Minibinder design against an Elizabethkingia DUF4348 domain-containing protein

Target sequence: MKFLNLLFIPFILAGCSQRDENSTYSEEFQKYTGSYKIISYMSDLAVDLNNDKILSNELVDEIYILKNNQTFLDIIQNKSQNNIKLISMFLPKTHITYEYPSSPEGAVQDFSRYGFLSELEFNPDTFHLMKNKYIENGTIDNVEYNKTVLIDKQIKIINSKQLQAFVVKEYFDFNTKSWKALNIKIIFEKMY

Starting binder sequence: MREEVERLLEELDMTPENLLSLVEEGLIDRERLVVFMAGMVGPDKSEEDVDYDEVVEEIRELAR

This is the structural model for those sequences.
Amino acid sequence: MKFLNLLFIPFILAGCSQRDENSTYSEEFQKYTGSYKIISYMSDLAVDLNNDKILSNELVDEIYILKNNQTFLDIIQNKSQNNIKLISMFLPKTHITYEYPSSPEGAVQDFSRYGFLSELEFNPDTFHLMKNKYIENGTIDNVEYNKTVLIDKQIKIINSKQLQAFVVKEYFDFNTKSWKALNIKIIFEKMY
Amino acid sequence: MREEVERLLEELDMTPENLLSLVEEGLIDRERLVVFMAGMVGPDKSEEDVDYDEVVEEIRELAR
């Protein structure tokens, strides 16, 4: 029963729809192409990233560039190169400027976009990335840092306009005066 | 600018020809390219510090 049914069904679907599935997946993928903003940047820990002494798990409240309707993700189809599917993803990069006096207690945190480009594979409910990390460089009080950002390779398709990602990214937490590795759930929402 | 573009190409794991193709087809737009380049120019730089036309010309030079 289970042995025959499992083998028969997968073979028929794979064999019968190979060419039609590829064309259908190309057309289906096209509805996701475009630019996305971040509407939720939810940390597993409450932190203070803007030095206002208020802790939050929703980092959209802590990172001002997330409120500017800026693009943080693109889904791209490169038709010139065998219909290769690409994702670009940017996340907020920390840039700390110490105020007077030069110390972490007086620091101001600023942000810019930084990220990566990767090939992806399209599945019915997910995008599967070919990269699982990138190196972010930045500055604290004019001193360089390099930090690894870890990315869950499986991007979940929530609906026609929303994608979900998970990353592990370090941010400087003013509450503890230290870098914290945060597990962050990201909701991207299509703008166009 | 060559060194910074070469760092970008290494980071993206791309040839100059592939990157130029994406840029010229508008698949990586001006906004995206300057954000990628800001990270290559320096750790204290942002999008505003990047000259897009200079970057595109250097990619073209490398793609020849």

All structures and binding effects described here were computed, and none were measured.

Step 1. F36M+P43A+E47P changed three contact residues of the starting binder. Phe36, in helix 3, had rested against the target's Phe90 and Phe116. In the following loop, Pro43 had lain against the target's Gly138, Thr139 and Glu144, with a backbone hydrogen bond to Lys93, and Glu47 had formed a salt bridge with the target's Arg113. The combination was expected to hurt badly, and the starting design remained the parent. The model could not place the variant reliably, so its contacts were unknown. Losing an aromatic ring and a charge while moving a rigid proline along the loop could each have contributed.

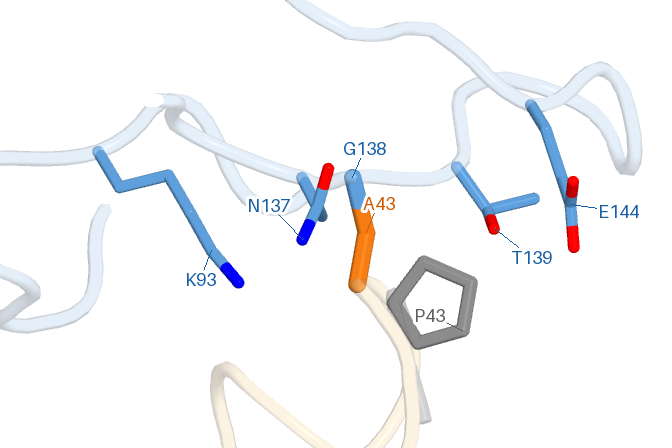
P43A beside the target's Lys93, Gly138, Thr139 and Glu144, with the old side chain in gray, the new one in orange and target residues in blue. Here and below, any dashes link polar atoms that lie close in one sampled model; the description keeps to bonds found in a majority of the models.

Step 2. In S21L+E25N+P43Y, two replacements fell in helix 2, where Ser21 had grazed the target's Gln81 and Glu25 had hydrogen-bonded to its Ser80. The third changed Pro43, next to the target's Gly138 and Thr139. By the model, this variant was less likely to bind, and it was dropped. Again no dependable binding position emerged. The shorter Asn25 may have fallen short of the target's Ser80, or tyrosine may have been too bulky for the proline's place, but the effects could not be separated.

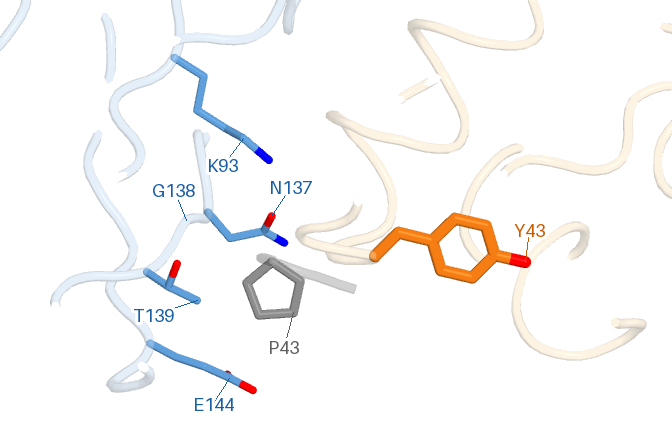
P43Y laid onto the parent's pose, with the target's Lys93, Asn137, Gly138, Thr139 and Glu144.

Step 3. D44L replaced a loop aspartate that had made only glancing contact with the target's His95 and Thr139. On its own it was expected to hurt, so Asp44 stayed. The variant's placement was uncertain, and such faint original contacts did not explain the result. Aspartate often stabilizes turns and tolerates water well, so a greasy leucine may have unsettled the binder's loop.

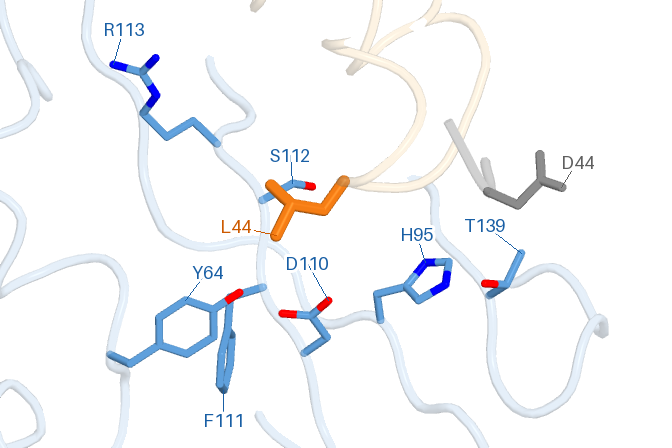
D44L laid onto the parent's pose, among target residues including His95, Arg113 and Thr139.

Step 4. L12F+M14L altered the end of helix 1 and the loop after it, where Leu12 and Met14 had both leaned on the target's Leu117. The pair was expected to help and became the new parent. Phe12 kept the contact with the target's Leu117 and also reached its Phe116, whereas Leu14 only brushed Leu117. A larger ring covering more of this hydrophobic strand was a plausible reason, although neither replacement was tried alone.

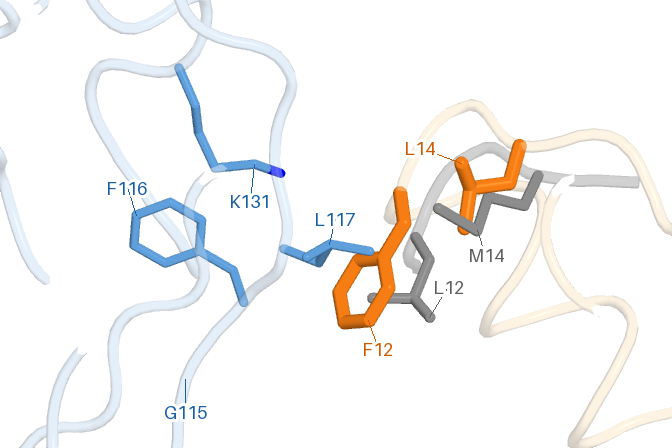
L12F+M14L with the target's Gly115, Phe116, Leu117 and Lys131.

Step 5. L14I exchanged the binder leucine that brushed the target's Leu117 for its β-branched isomer. The model found the design about as likely to bind as before, and the parent kept Leu14. Ile14 made the same faint contact, and the binder's Ile28 also settled against the target's Leu117. Position 14 seemed too peripheral for this difference in shape to matter.

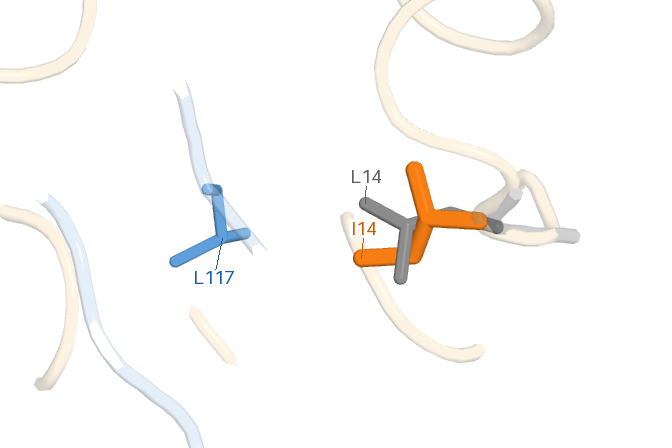
L14I next to the target's Leu117.

Step 6. L27A+P43H changed two loop residues. Leu27 had sat against the target's Ile76 and Asn78. In this parent, Pro43 had covered the target's Asn137, Gly138, Thr139 and Glu144 and made its backbone bond to Lys93. The variant was less likely to bind, by the model, and was set aside. Ala27 only skimmed the target's Ile76, and His43 retained only the contact with its Glu144. Two separate patches had thinned at once, and either or both could have caused the decline.

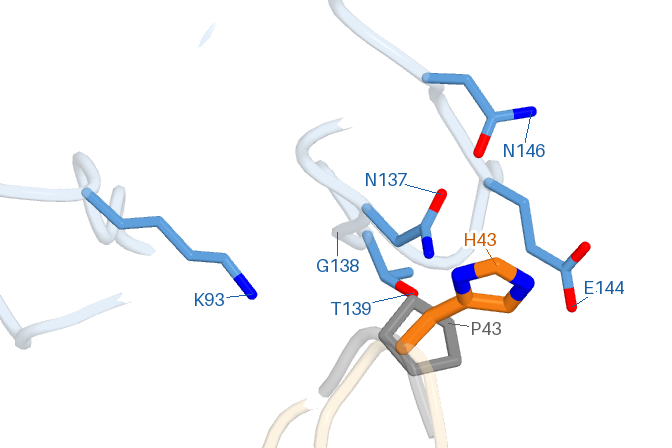
P43H with target residues including Lys93, Asn137, Gly138, Thr139 and Glu144.

Step 7. V35I added one carbon to a helix 3 residue that had nestled against the target's Phe90 and Arg113. This replacement was expected to help, and it was carried forward. Ile35 touched the same two target residues. The extra carbon probably filled the space between the aromatic ring and the arginine's aliphatic stem more snugly, improving the fit without needing a new partner.

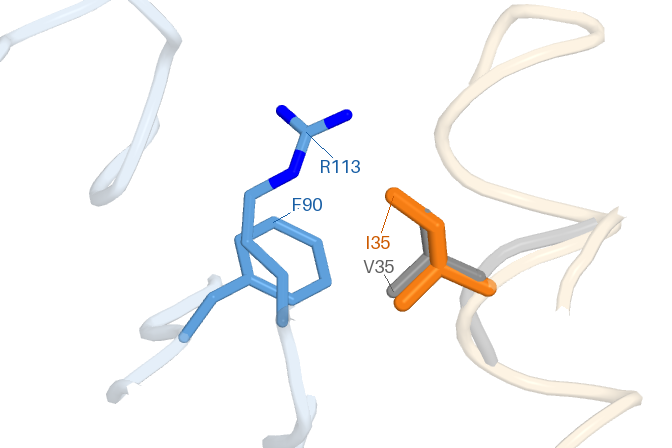
V35I with the target's Phe90 and Arg113.

Step 8. S21N+L22K+E47D came next. In the parent, Ser21 had hydrogen-bonded to the target's Asn78 and Ser80 and touched Gln81, Leu22 had lain on the target's Asn78 and Leu86, and Glu47 had paired with its Arg113. The model made this variant far less likely to bind, and the parent was retained. No trustworthy complex was obtained. A charged lysine facing the target's hydrophobic Leu86 was one likely cost. The larger Asn21 might also have disturbed the hydrogen bonds, and the shorter Asp47 the salt bridge.

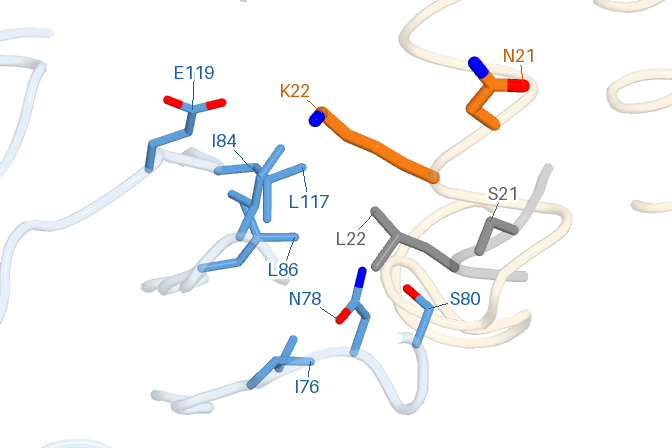
S21N+L22K with target residues including Ile76, Asn78, Ser80, Ile84 and Leu86.

Step 9. N18I+E31D+F36W spanned helices 2 and 3. Asn18 had hydrogen-bonded to the target's Gln81, Glu31 had formed a salt bridge with its Arg113, and Phe36 had contacted its Phe90, Phe116 and Leu117. Together the replacements were expected to help, and all three entered the parent. Ile18 now rested on the target's Gln81, Asp31 kept the salt bridge, and Trp36 lay against the target's Phe90 and Leu117. Elsewhere, the binder's Leu22 left the target's Asn78, Pro43 lost its bond to Lys93, and Glu47 lost its pairing with Arg113. The binder's Arg32 also came near that like-charged target arginine. The larger nonpolar surfaces at 18 and 36 may have outweighed these losses, but the contacts gave no clear explanation and no single replacement could be credited.

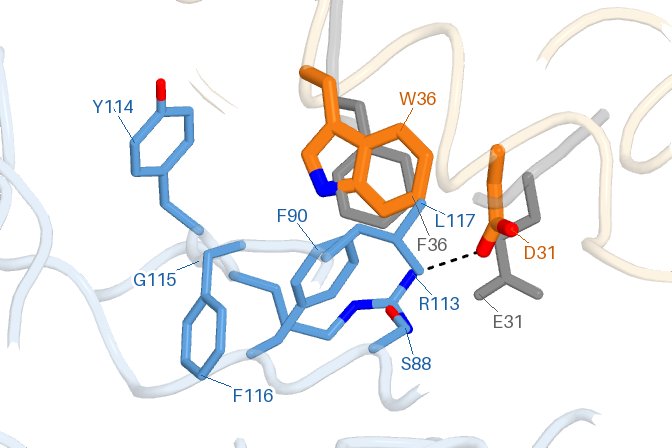
E31D+F36W with target residues including Phe90, Arg113, Phe116 and Leu117.

Step 10. F12V+W36M+D44S replaced two aromatic residues and the loop aspartate. Phe12 had covered the target's Phe116 and Leu117, Trp36 its Phe90 and Leu117, and Asp44 had just reached its Thr139. The set was expected to hurt severely and was discarded. Val12 no longer reached the target's Phe116, while Met36 and Ser44 kept their predecessors' partners. Among smaller shifts, the binder's Leu14 met the target's Leu86, Leu22 regained Asn78, and Arg32 moved away from Thr71 and Arg113 toward Asp74. Removing two large rings probably left the hydrophobic patch poorly filled, even where the same residues still touched.

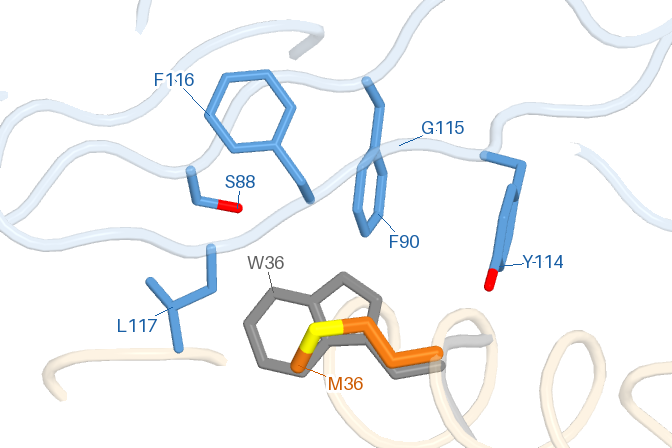
W36M with target residues including Phe90, Phe116 and Leu117.

Step 11. M40Q put a polar side chain of similar length in place of a helix 3 methionine that had grazed the target's Tyr114. It was expected neither to help nor to hurt, and Met40 was kept. Gln40 met the target's Tyr114 just as lightly, suggesting an edge position that accepted either chemistry.

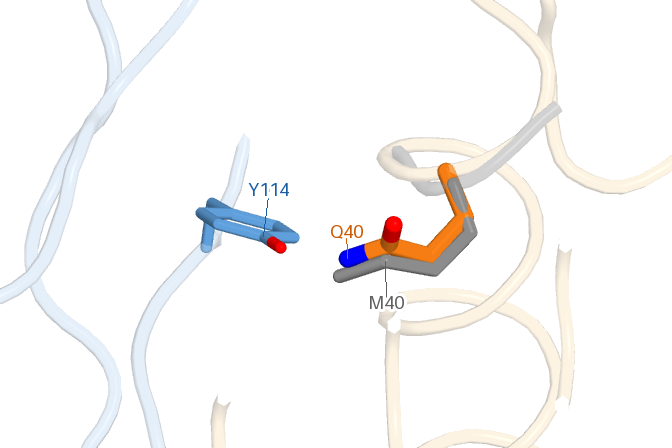
M40Q next to the target's Tyr114.

Step 12. F12K+R32L moved a positive charge from helix 3 to helix 1. Phe12 had lain on the target's Phe116 and Leu117. Arg32 had touched the target's Thr71 and Phe90 and formed a salt bridge with Asp74, while sitting near Arg113. By the model, binding became much less likely, so the parent stood. Lys12 hydrogen-bonded to the backbone of the target's Gly115 and still touched Leu117, but lost Phe116. Leu32 pressed against the target's Asp74 and Phe90. The binder's Trp36 gained a hydrogen bond to the target's Ser88, Leu22 regained Asn78, and Pro43 lost Thr139. The new bonds apparently could not offset placing a charge on a hydrophobic patch and covering an aspartate without a counter-charge.

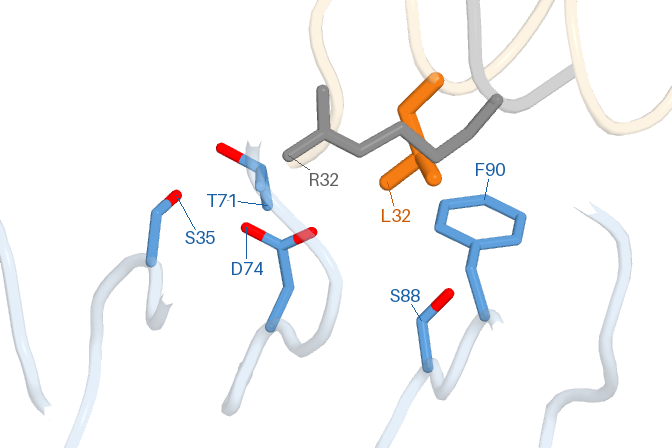
R32L with the target's Ser35, Thr71, Asp74, Ser88 and Phe90.

Step 13. V41M changed a helix 3 residue that had no consistent contact with the target. The variant was more likely to bind, by the model, and took over as the parent. Met41 made no lasting contact either, and the only difference at the interface was that the binder's Pro43 slipped off the target's Thr139. The contacts therefore did not explain the gain. Methionine suits helices better than valine does, so it may have steadied the binder's own fold.

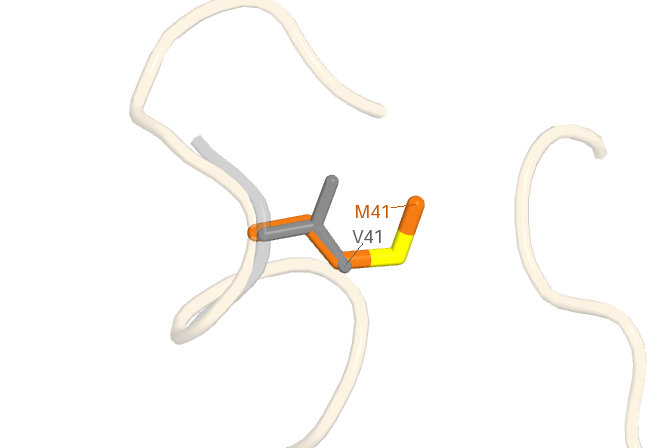
V41M, with no target residue close enough to be drawn.

Step 14. I35A shortened a side chain that by then contacted the target's Phe90, Arg113 and Tyr114. The truncation was expected to hurt, and Ile35 remained. Ala35 reached only the target's Phe90. Together with step 7, this suggested that the position needed enough hydrophobic bulk to span the gap to the target's Arg113.

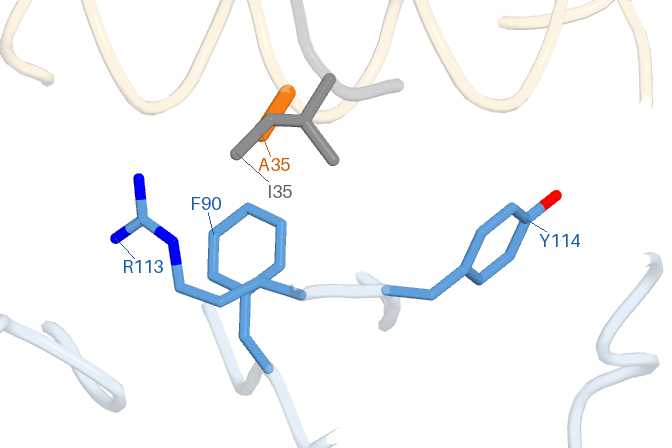
I35A with the target's Phe90, Arg113 and Tyr114.

Step 15. F12W+I35V enlarged the ring that had rested on the target's Phe116 and Leu117, and trimmed the isoleucine that had met its Phe90, Arg113 and Tyr114. The model rated the pair less likely to bind, and it was not adopted. Trp12 added a contact with the target's Phe90, while Val35 lost Tyr114. The binder's Pro43 regained the target's Thr139, and Glu47 paired again with Arg113. Since valine had already fared worse than isoleucine in step 7, its return could have accounted for the decline, leaving the effect of Trp12 unresolved.

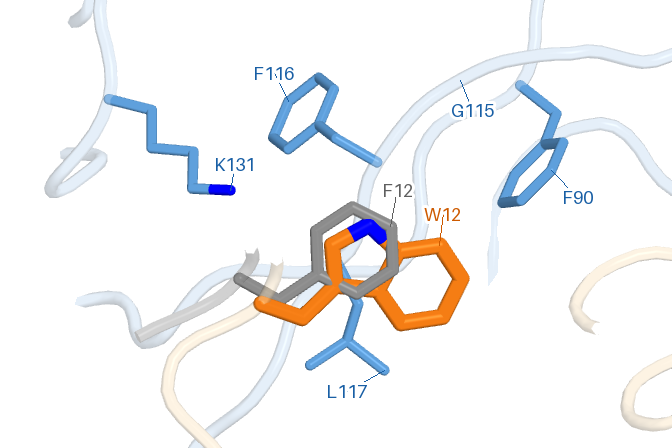
F12W with the target's Phe90, Gly115, Phe116, Leu117 and Lys131.

The best design overall was the parent from step 13, carrying L12F+M14L+N18I+E31D+V35I+F36W+V41M. By the model, it was far more likely to bind than the starting design, and its interface was predicted with confidence.

Final binder sequence: MREEVERLLEEFDLTPEILLSLVEEGLIDRDRLVIWMAGMMGPDKSEEDVDYDEVVEEIRELAR

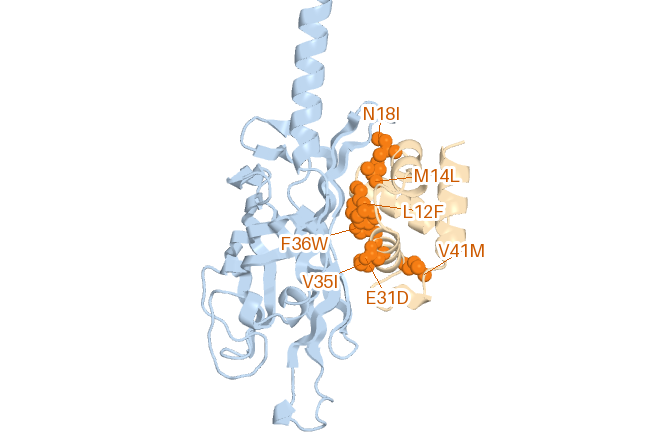
The final complex, with the target in pale blue, the binder in pale orange and side chains that differ from the start as orange spheres.

Against this target, the predictions favored large hydrophobic side chains over the strand residues Phe90, Phe116 and Leu117. The binder's Phe12 and Trp36 covered this patch, although each arrived alongside other replacements. The clearest evidence concerned binder position 35, where isoleucine outdid both valine and alanine against the target's Phe90, Arg113 and Tyr114. Complementary charges bordered this core, with the binder's Arg32 paired to the target's Asp74 and an acidic residue at 31 paired to its Arg113.

Further out, the favored design held the binder's Ile18, Leu22 and Leu27 against the target's Gln81, Leu86 and Ile76, respectively. The binder's Ser21 and Glu25 hydrogen-bonded to the target's Ser80, its Glu11 made a backbone bond with Lys131, and its Pro43 lay on Asn137, Gly138 and Glu144. Binder positions 14 and 40 tolerated the similar-sized replacements tried, and methionine was preferred to valine at 41 despite making no steady contact.

The predictions disfavored alanine at binder position 35 and leucine at 44, each tested alone. On the less direct evidence of combined replacements, they also argued against losing the rings at 12 and 36, putting lysine at 12 or 22, shrinking Leu27, removing the charge of Arg32 or replacing Pro43.